A methionine lies on one helix of bacterial rubrerythrin, a hydrophobic side chain with alanines beside it and lysines and arginines a little farther along. This protein was the target for a 69-residue minibinder.

Target sequence: MKRWRCTVCGYVHVGEAPPEKCPNCGAPKEKFELLTATGPDLVDWNKIGVAKGTGFESDLEMQFKGECMEVGMYIAMARQAEREGYPEIAETMKRIAWEEAHHAARFAELLGDVVGESTEENLKKLVEGEAGANRGKKDIATRSKKEGQDAIHDAIHEACKDEARHCMAFYGLLKRYFPQA

Starting binder sequence: MRRVFNLTREEAEELYDQAKRYAEYLRRMLDVDIELDDGDEPAVIIDADDPDVFEEMVEFAEYMLEVIR

Predicted starting complex, target first:
Amino acid sequence: MKRWRCTVCGYVHVGEAPPEKCPNCGAPKEKFELLTATGPDLVDWNKIGVAKGTGFESDLEMQFKGECMEVGMYIAMARQAEREGYPEIAETMKRIAWEEAHHAARFAELLGDVVGESTEENLKKLVEGEAGANRGKKDIATRSKKEGQDAIHDAIHEACKDEARHCMAFYGLLKRYFPQA
Amino acid sequence: MRRVFNLTREEAEELYDQAKRYAEYLRRMLDVDIELDDGDEPAVIIDADDPDVFEEMVEFAEYMLEVIR
């Protein structure tokens, strides 16, 4: 497979020919230059699904879920610390929450259940996931509104709108980078 | 290229916020102009020179309006 670099923005395309239009910046195919690889092959330590068949899958699933839960928990606690006037505590909680998010990502990679080996496959999953989340949150928003649970409705409805925006962003990226998808 | 969405005041404010946040995700949306007209005739205006950028932003706006409404 050949590699082509957009001379305008630095995007690297892998294929037998450059794309008609750079999906990152819009530059025409004539702005791409063929790359010749020079340099050592590096060991790839970040293989998707390495934990499959090892007997550690259940452990890693538990750790993945815990790390994901902690991201939301720590951010919520940071908001409380801000309300009480402890900005250093709040900032520390938020920074640690981000570290837990990276732990979760590494465990998801090792498990390989939610992370595919290609960005195109992952984008397709994300489009469907965001669309489903949008529909699910719309249902919750409708029911909470009918029951007069305004705080729940408002939070869920804002998230519902976010899921729609996320879905369209991933869909737009999918169309631009993988136009036959 | 220019598209005007004539909306209620609440819709225009929400669409404007959503469109600005959408454009901030994407490298290619740096050249799109998104305006909120908060006068007597509330509107969101989308203006872009690149036809692909324009079409994508309009498609987003139309989809988002279905979610807002």

All structures and binding changes here were computed, not measured, and reflect how a structure prediction model judged each interface. A script chose the substitutions, always in the binder, and applied them to the baseline, meaning the best design so far. The starting design had no reliable placement on the target.

The first mutant had methionine in place of Glu56 and lysine in place of Glu59, both in the binder's second helix and neither with assignable contacts. Predicted binding weakened relative to the baseline. The mutant could not be placed reliably either, so no contact explained the loss.

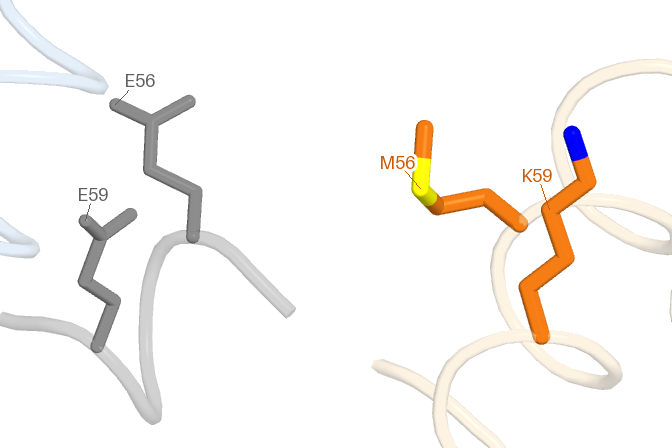
Methionine in place of Glu56 and lysine in place of Glu59, with the old binder laid onto the new pose; old side chains are gray, new ones orange, and target residues blue when near enough to draw, as none are here. These views use one predicted model apiece and draw its polar contacts as dashes; some don't hold up in repeat predictions, and the text doesn't count them.

Serine in place of Glu59 was tried next, again on the starting design. This form of the binder was predicted to grip the target about as tightly as before. Its position remained uncertain, and the substitution was not kept.

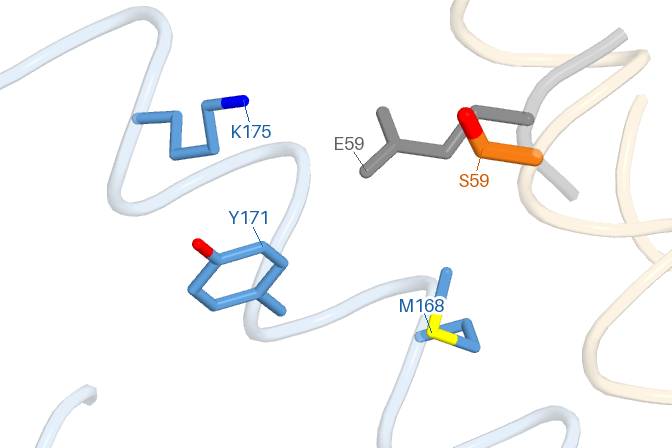
Serine in place of Glu59, with target Met168, Tyr171 and Lys175.

Farther along that helix, glutamine in place of Glu66 neutralized a residue with no known partner. The predicted effect was that binding became neither stronger nor weaker. No dependable interface emerged, and the baseline stood.

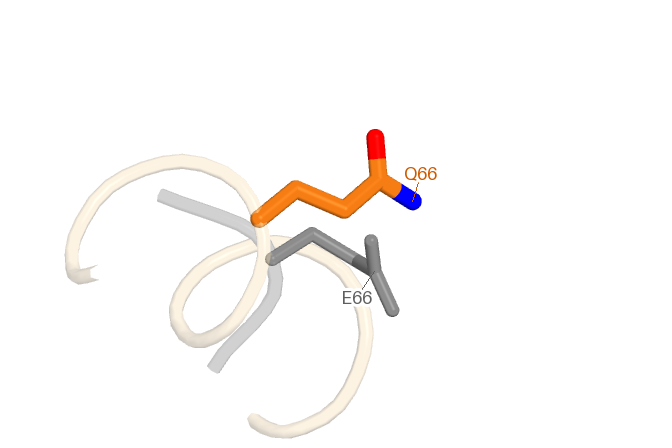
Glutamine in place of Glu66, with no target residue near enough to draw.

Glycine in place of Arg27 and leucine in place of Arg28 changed neighboring loop residues whose contacts were likewise undefined. Together they produced tighter predicted binding and became the baseline. The binder now had a defined position, although Gly27 made no lasting contact and Leu28 only grazed target Arg176. Removing positive charge near a basic surface may have helped, as may a more flexible loop, but neither substitution was tested alone.

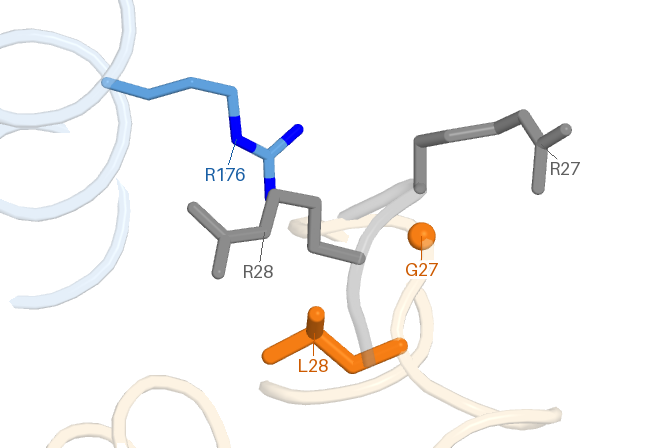
Glycine in place of Arg27 and leucine in place of Arg28, with target Arg176 and the old binder laid onto the new pose.

Methionine in place of Phe60 exchanged a second-helix ring that rested against target Arg165 and Met168. Checked in silico, it looked like a downgrade and was dropped. Met60 retained only Met168. Binder Tyr63 gained contact with target Cys167, and binder Glu66 a backbone hydrogen bond to target Lys138, but binder Tyr25 lost its packing against target Arg165 and Ala169, and binder Leu26 left target Gly172. The ring may have helped seat this version of the binder.

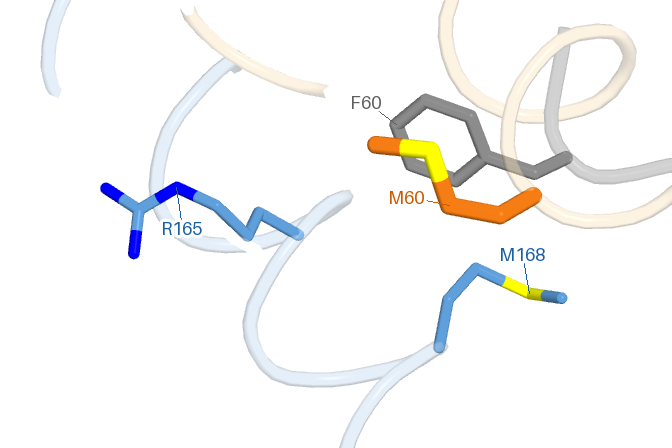
Methionine in place of Phe60, with target Arg165 and Met168.

The next mutant carried phenylalanine in place of Leu26, a loop residue that touched target Ala169, Gly172 and Leu173 and made a backbone hydrogen bond to Arg176. The modelled affinity rose, and the substitution was carried forward. Phe26 kept only the contacts with Ala169 and Leu173. The contacts alone did not explain the gain, though a broad ring might cover that hydrophobic patch better.

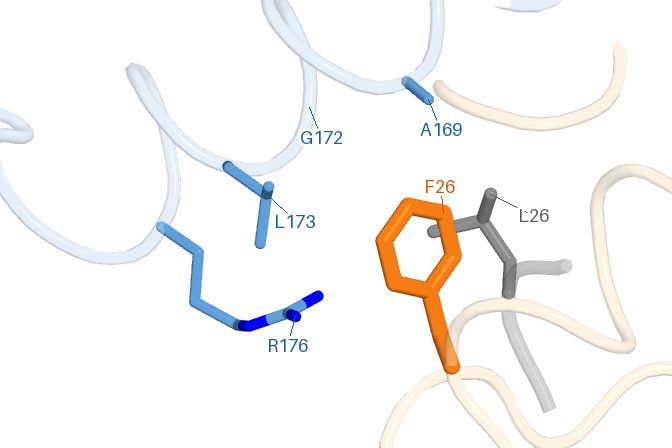
Phenylalanine in place of Leu26, with target Ala169, Gly172, Leu173 and Arg176.

Arginine in place of Glu14 was paired with aspartate in place of Val67. Glu14, in the first helix, packed and formed a salt bridge with target Lys161 while lying near the like-charged Glu158. Val67, in the second, touched target Cys160 and Lys161 and made a backbone hydrogen bond to His157. Predicted binding weakened greatly, and the pair was discarded. The binder lost its defined position, plausibly through reversing a charge beside Lys161, putting a charge into a packed site, or both.

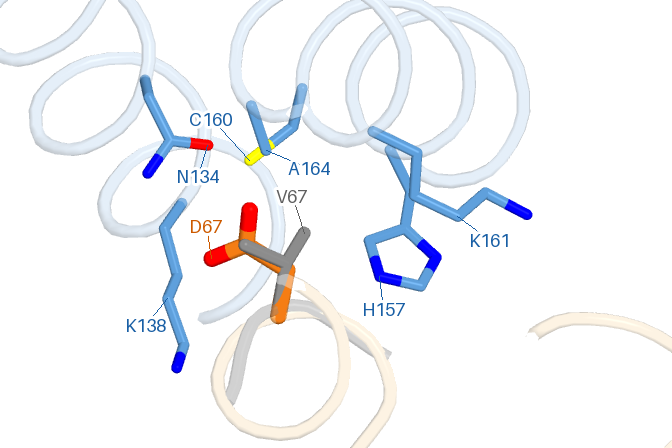
Aspartate in place of Val67, laid onto the earlier pose, with target residues including His157, Cys160 and Lys161.

Arginine in place of Tyr22 altered a first-helix residue that lay across target Arg165, Met168 and Ala169 and hydrogen-bonded to the Met168 backbone. This form was predicted to grip far less tightly and was not kept. It had no reliable placement. Arginine probably could not reproduce the ring's packing, and it would have brought positive charge close to Arg165.

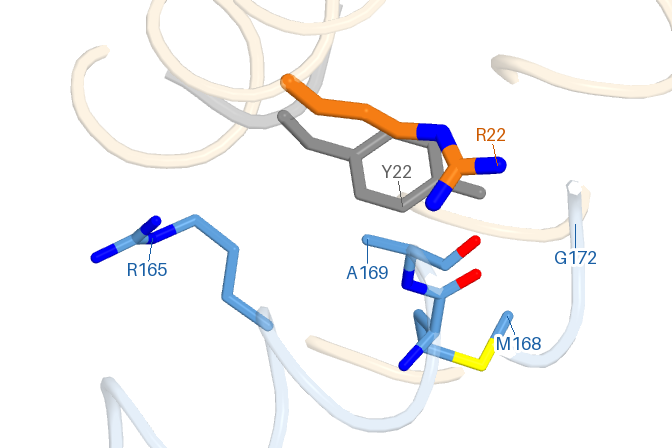
Arginine in place of Tyr22, with target Arg165, Met168, Ala169 and Gly172.

Glycine in place of Met29 changed a loop residue that leaned on target Arg176. The predicted effect was weaker binding, so the methionine stayed. Gly29 made no persistent contact, suggesting that lost packing, or a looser backbone, carried a cost.

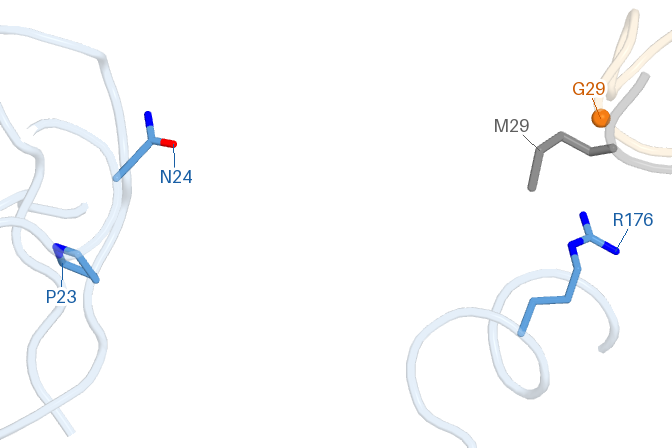
Glycine in place of Met29, with target Pro23, Asn24 and Arg176.

Another mutant combined isoleucine in place of Glu14, methionine in place of Leu28 and leucine in place of Phe60. Glu14 had bridged to target Lys161, Leu28 had no regular partner, and Phe60 had touched target Arg165 and Met168. The combination produced far weaker predicted binding and was rejected. No new contacts could be trusted. Losing the salt bridge or the ring could have been responsible, but the effects were not separable.

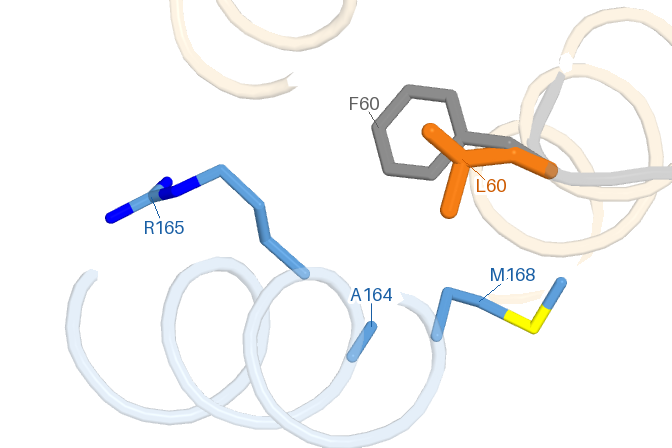
Leucine in place of Phe60, laid onto the earlier pose, with target Ala164, Arg165 and Met168.

Glutamate in place of Gln18 came with glutamine in place of Gly27 and arginine in place of Leu28. Of the old residues, only Gln18 in the first helix had a steady contact, a hydrogen bond to target Arg165. In silico, the set looked like an upgrade, and it became the baseline. Glu18 formed a salt bridge with target Arg165 and packed against Lys161, despite the nearby Glu158 and Asp162. Gln27 stayed free, while Arg28 rested against target Cys25 and the like-charged Arg176.

Elsewhere, binder Asp50 and Asp52 gained salt bridges to target Lys21. Binder Glu14 traded packing against target Lys161 for a hydrogen bond to His157, to which binder Val67 lost its backbone bond. The new charge pairs offered a plausible explanation, although no single substitution could be credited.

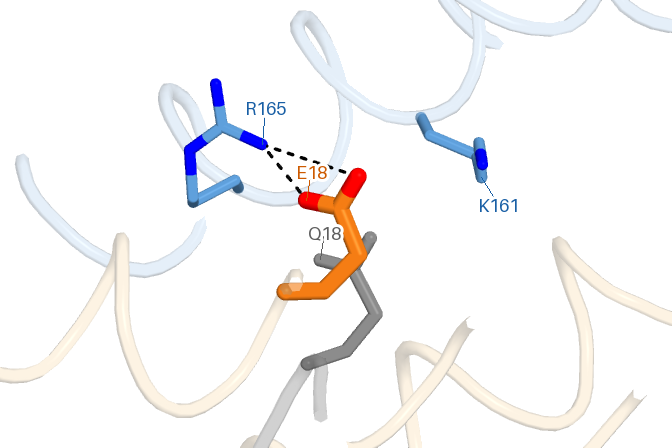
Glutamate in place of Gln18, with target Lys161 and Arg165.

Asparagine in place of Glu59 was tested with phenylalanine in place of Tyr63. Glu59 had touched target Met168 and formed a salt bridge with Lys175, while Tyr63 lay against target Ala164 and Met168. The computed affinity fell sharply, and the baseline stood. The mutant had no settled position, leaving it unclear whether the shorter side chain at 59 or the missing hydroxyl at 63 mattered more.

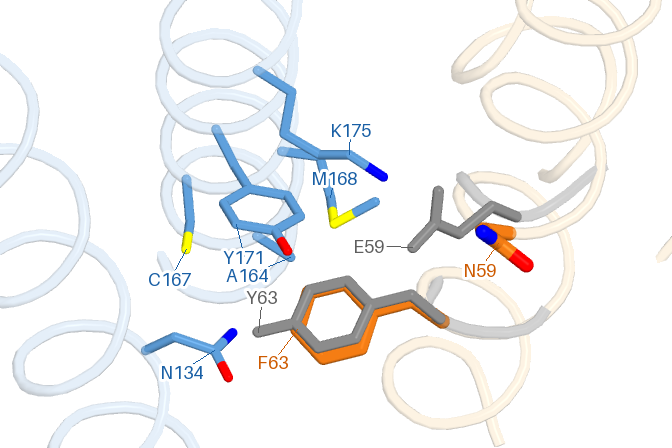
Asparagine in place of Glu59 and phenylalanine in place of Tyr63, with target residues including Ala164, Met168 and Lys175.

Glutamate in place of Asp52 was combined with methionine in place of Phe60. Asp52, in the second helix, had paired with target Lys21, and Phe60 still touched target Arg165 and Met168. Predicted binding improved, and both substitutions were kept. Glu52 preserved the salt bridge, while Met60 touched only Met168. Binder Glu14 regained packing against target Lys161, binder Arg28 met target Asn24 and approached the like-charged Lys21, and binder Val67 left target Ala164. Since Met60 alone had been unfavorable earlier, the gain may have depended on Glu52 or on the intervening substitutions.

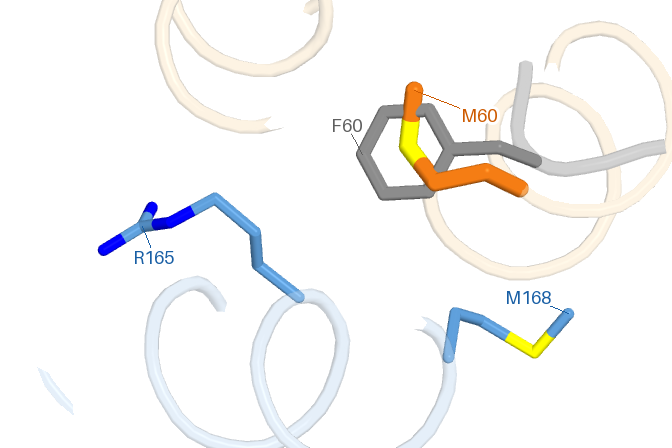
Methionine in place of Phe60, with target Arg165 and Met168.

Arginine in place of Glu59 reversed the charge of a residue that formed a salt bridge with target Lys175. This form was predicted to grip more tightly and became the baseline. Arg59 lay against target Tyr171, and binder Glu56 gained contact with target Gly172. Packing a long side chain against the aromatic ring apparently outweighed the salt bridge. The earlier lysine was not a comparable test, having accompanied another substitution in a binder with no defined position.

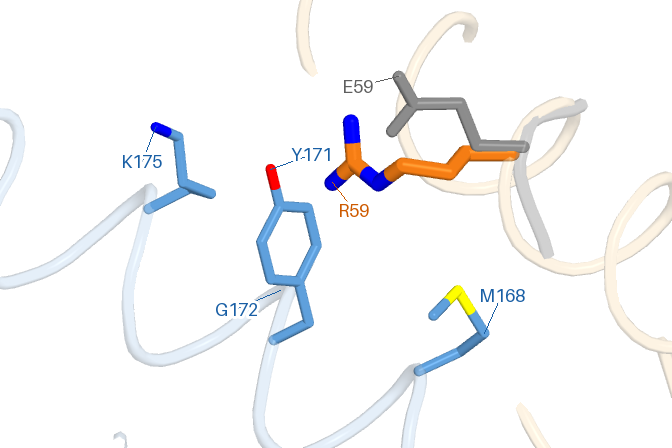
Arginine in place of Glu59, with target Met168, Tyr171, Gly172 and Lys175.

Arginine in place of Glu52 reversed another charge, at a residue that now only brushed target Lys21. The computed effect was weaker binding, and the glutamate was retained. Arg52 found no steady partner, and binder Glu56 lost contact with target Gly172. An acid probably suited the vicinity of Lys21 better, since both aspartate and glutamate had paired with it.

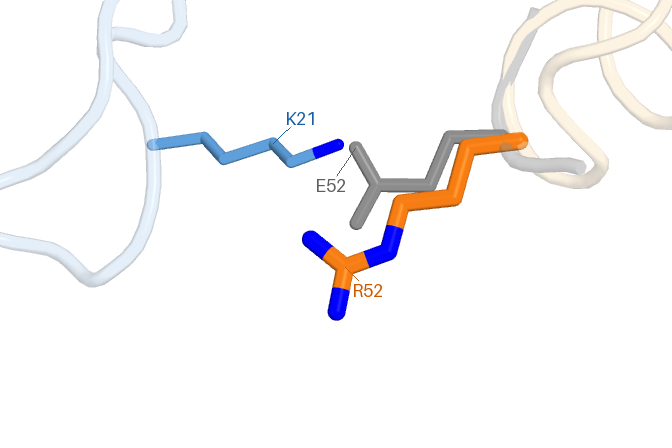
Arginine in place of Glu52, with target Lys21.

Asparagine in place of Tyr63 exchanged a ring that now spanned target Ala164, Cys167 and Met168. It produced much weaker predicted binding and was dropped. Asn63 reached only Met168. Binder Glu52 bridged to target Lys21 and binder Met64 met target Met168, but binder Glu56 lost target Gly172 and Arg176, and binder Arg59 lost target Tyr171. The small polar side chain seemingly could not fill the tyrosine's space, letting the helix shift.

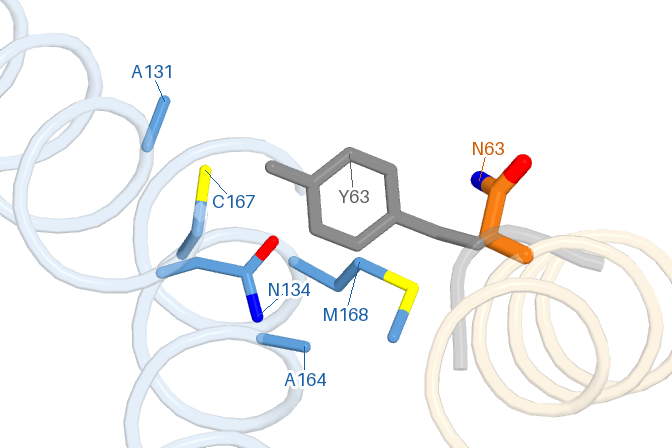
Asparagine in place of Tyr63, with target residues including Ala164, Cys167 and Met168.

Tyrosine in place of Glu56 accompanied valine in place of Met64. Glu56 had touched target Gly172 and formed a salt bridge with Arg176, while Met64 packed against target Lys161, Ala164 and Arg165. In silico, this looked like a severe downgrade, and neither was kept. The binder could no longer be placed with confidence. A bulky neutral ring at 56 or a short, branched side chain at 64 could each have disrupted the fit.

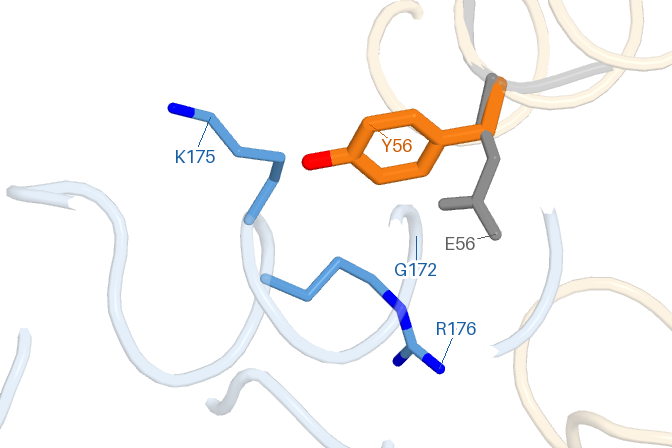
Tyrosine in place of Glu56, with target Gly172, Lys175 and Arg176.

Glutamate in place of Gln27 was joined by arginine in place of Glu52 and methionine in place of Glu56. Gln27 had lightly touched target Cys9, Asn24 and Cys25, Glu52 had grazed target Lys21, and Glu56 had engaged target Gly172 and Arg176. The expected affinity fell steeply, and the baseline stood. No reliable interface remained. Arg52 had already been unfavorable alone, and losing the Arg176 salt bridge may have added to the cost.

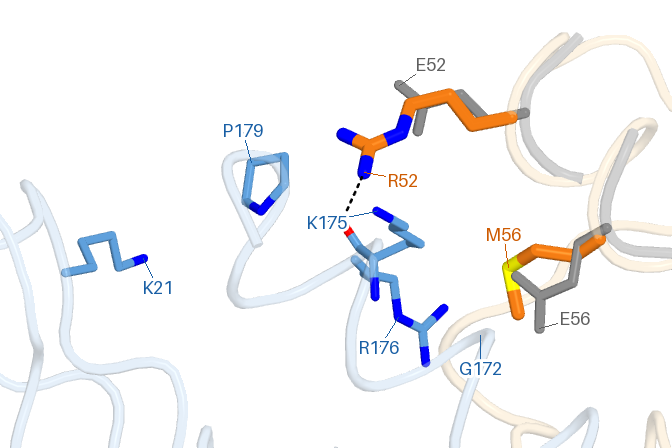
Arginine in place of Glu52 and methionine in place of Glu56, with target residues including Lys21, Gly172 and Arg176.

The best design was therefore the baseline that acquired Arg59, with far better predicted binding than the start. It differed by Glu18, Phe26, Gln27, Glu52, Arg59 and Met60, position 28 having returned to arginine.

Final binder sequence: MRRVFNLTREEAEELYDEAKRYAEYFQRMLDVDIELDDGDEPAVIIDADDPEVFEEMVRMAEYMLEVIR

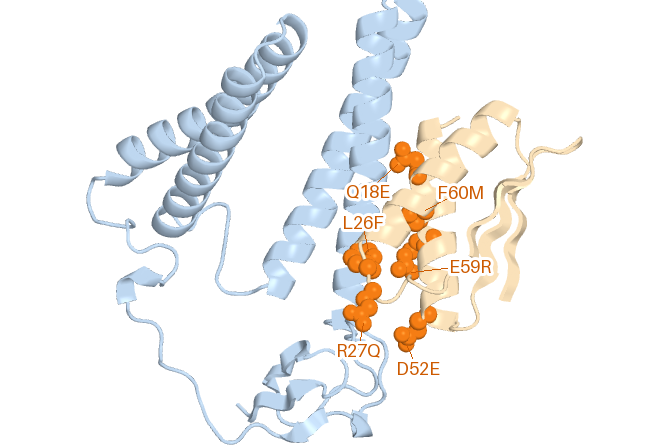
The final complex, with the target pale blue, the binder pale orange and side chains that differ from the start as orange spheres.

Overall, the predictions favored a binder that covered the target helix around Met168 with aromatic and hydrophobic side chains. Binder Tyr22 and Tyr63 had the clearest support, since arginine at the former or asparagine at the latter was very costly alone. Phenylalanine was preferred to leucine at binder position 26, against target Ala169 and Leu173. Binder Tyr25, Met60, Met64 and Val67 extended the packing, although the preference at 60 depended on context.

Around this patch, the predictions favored acidic binder residues facing basic target residues: Glu14 with Lys161, Glu18 with Arg165, Glu56 with Arg176, and Asp50 and Glu52 near Lys21. That evidence came mostly from modelled contacts and combined substitutions. Binder position 59 was the exception, where arginine against target Tyr171 outperformed a salt bridge to Lys175. The changes to avoid, by these predictions, were removing the central tyrosine rings, cutting Met29 to glycine and placing arginine at 52, and, less certainly, losing the acids at 14 and 56, shortening Met64 or putting a charge at 67.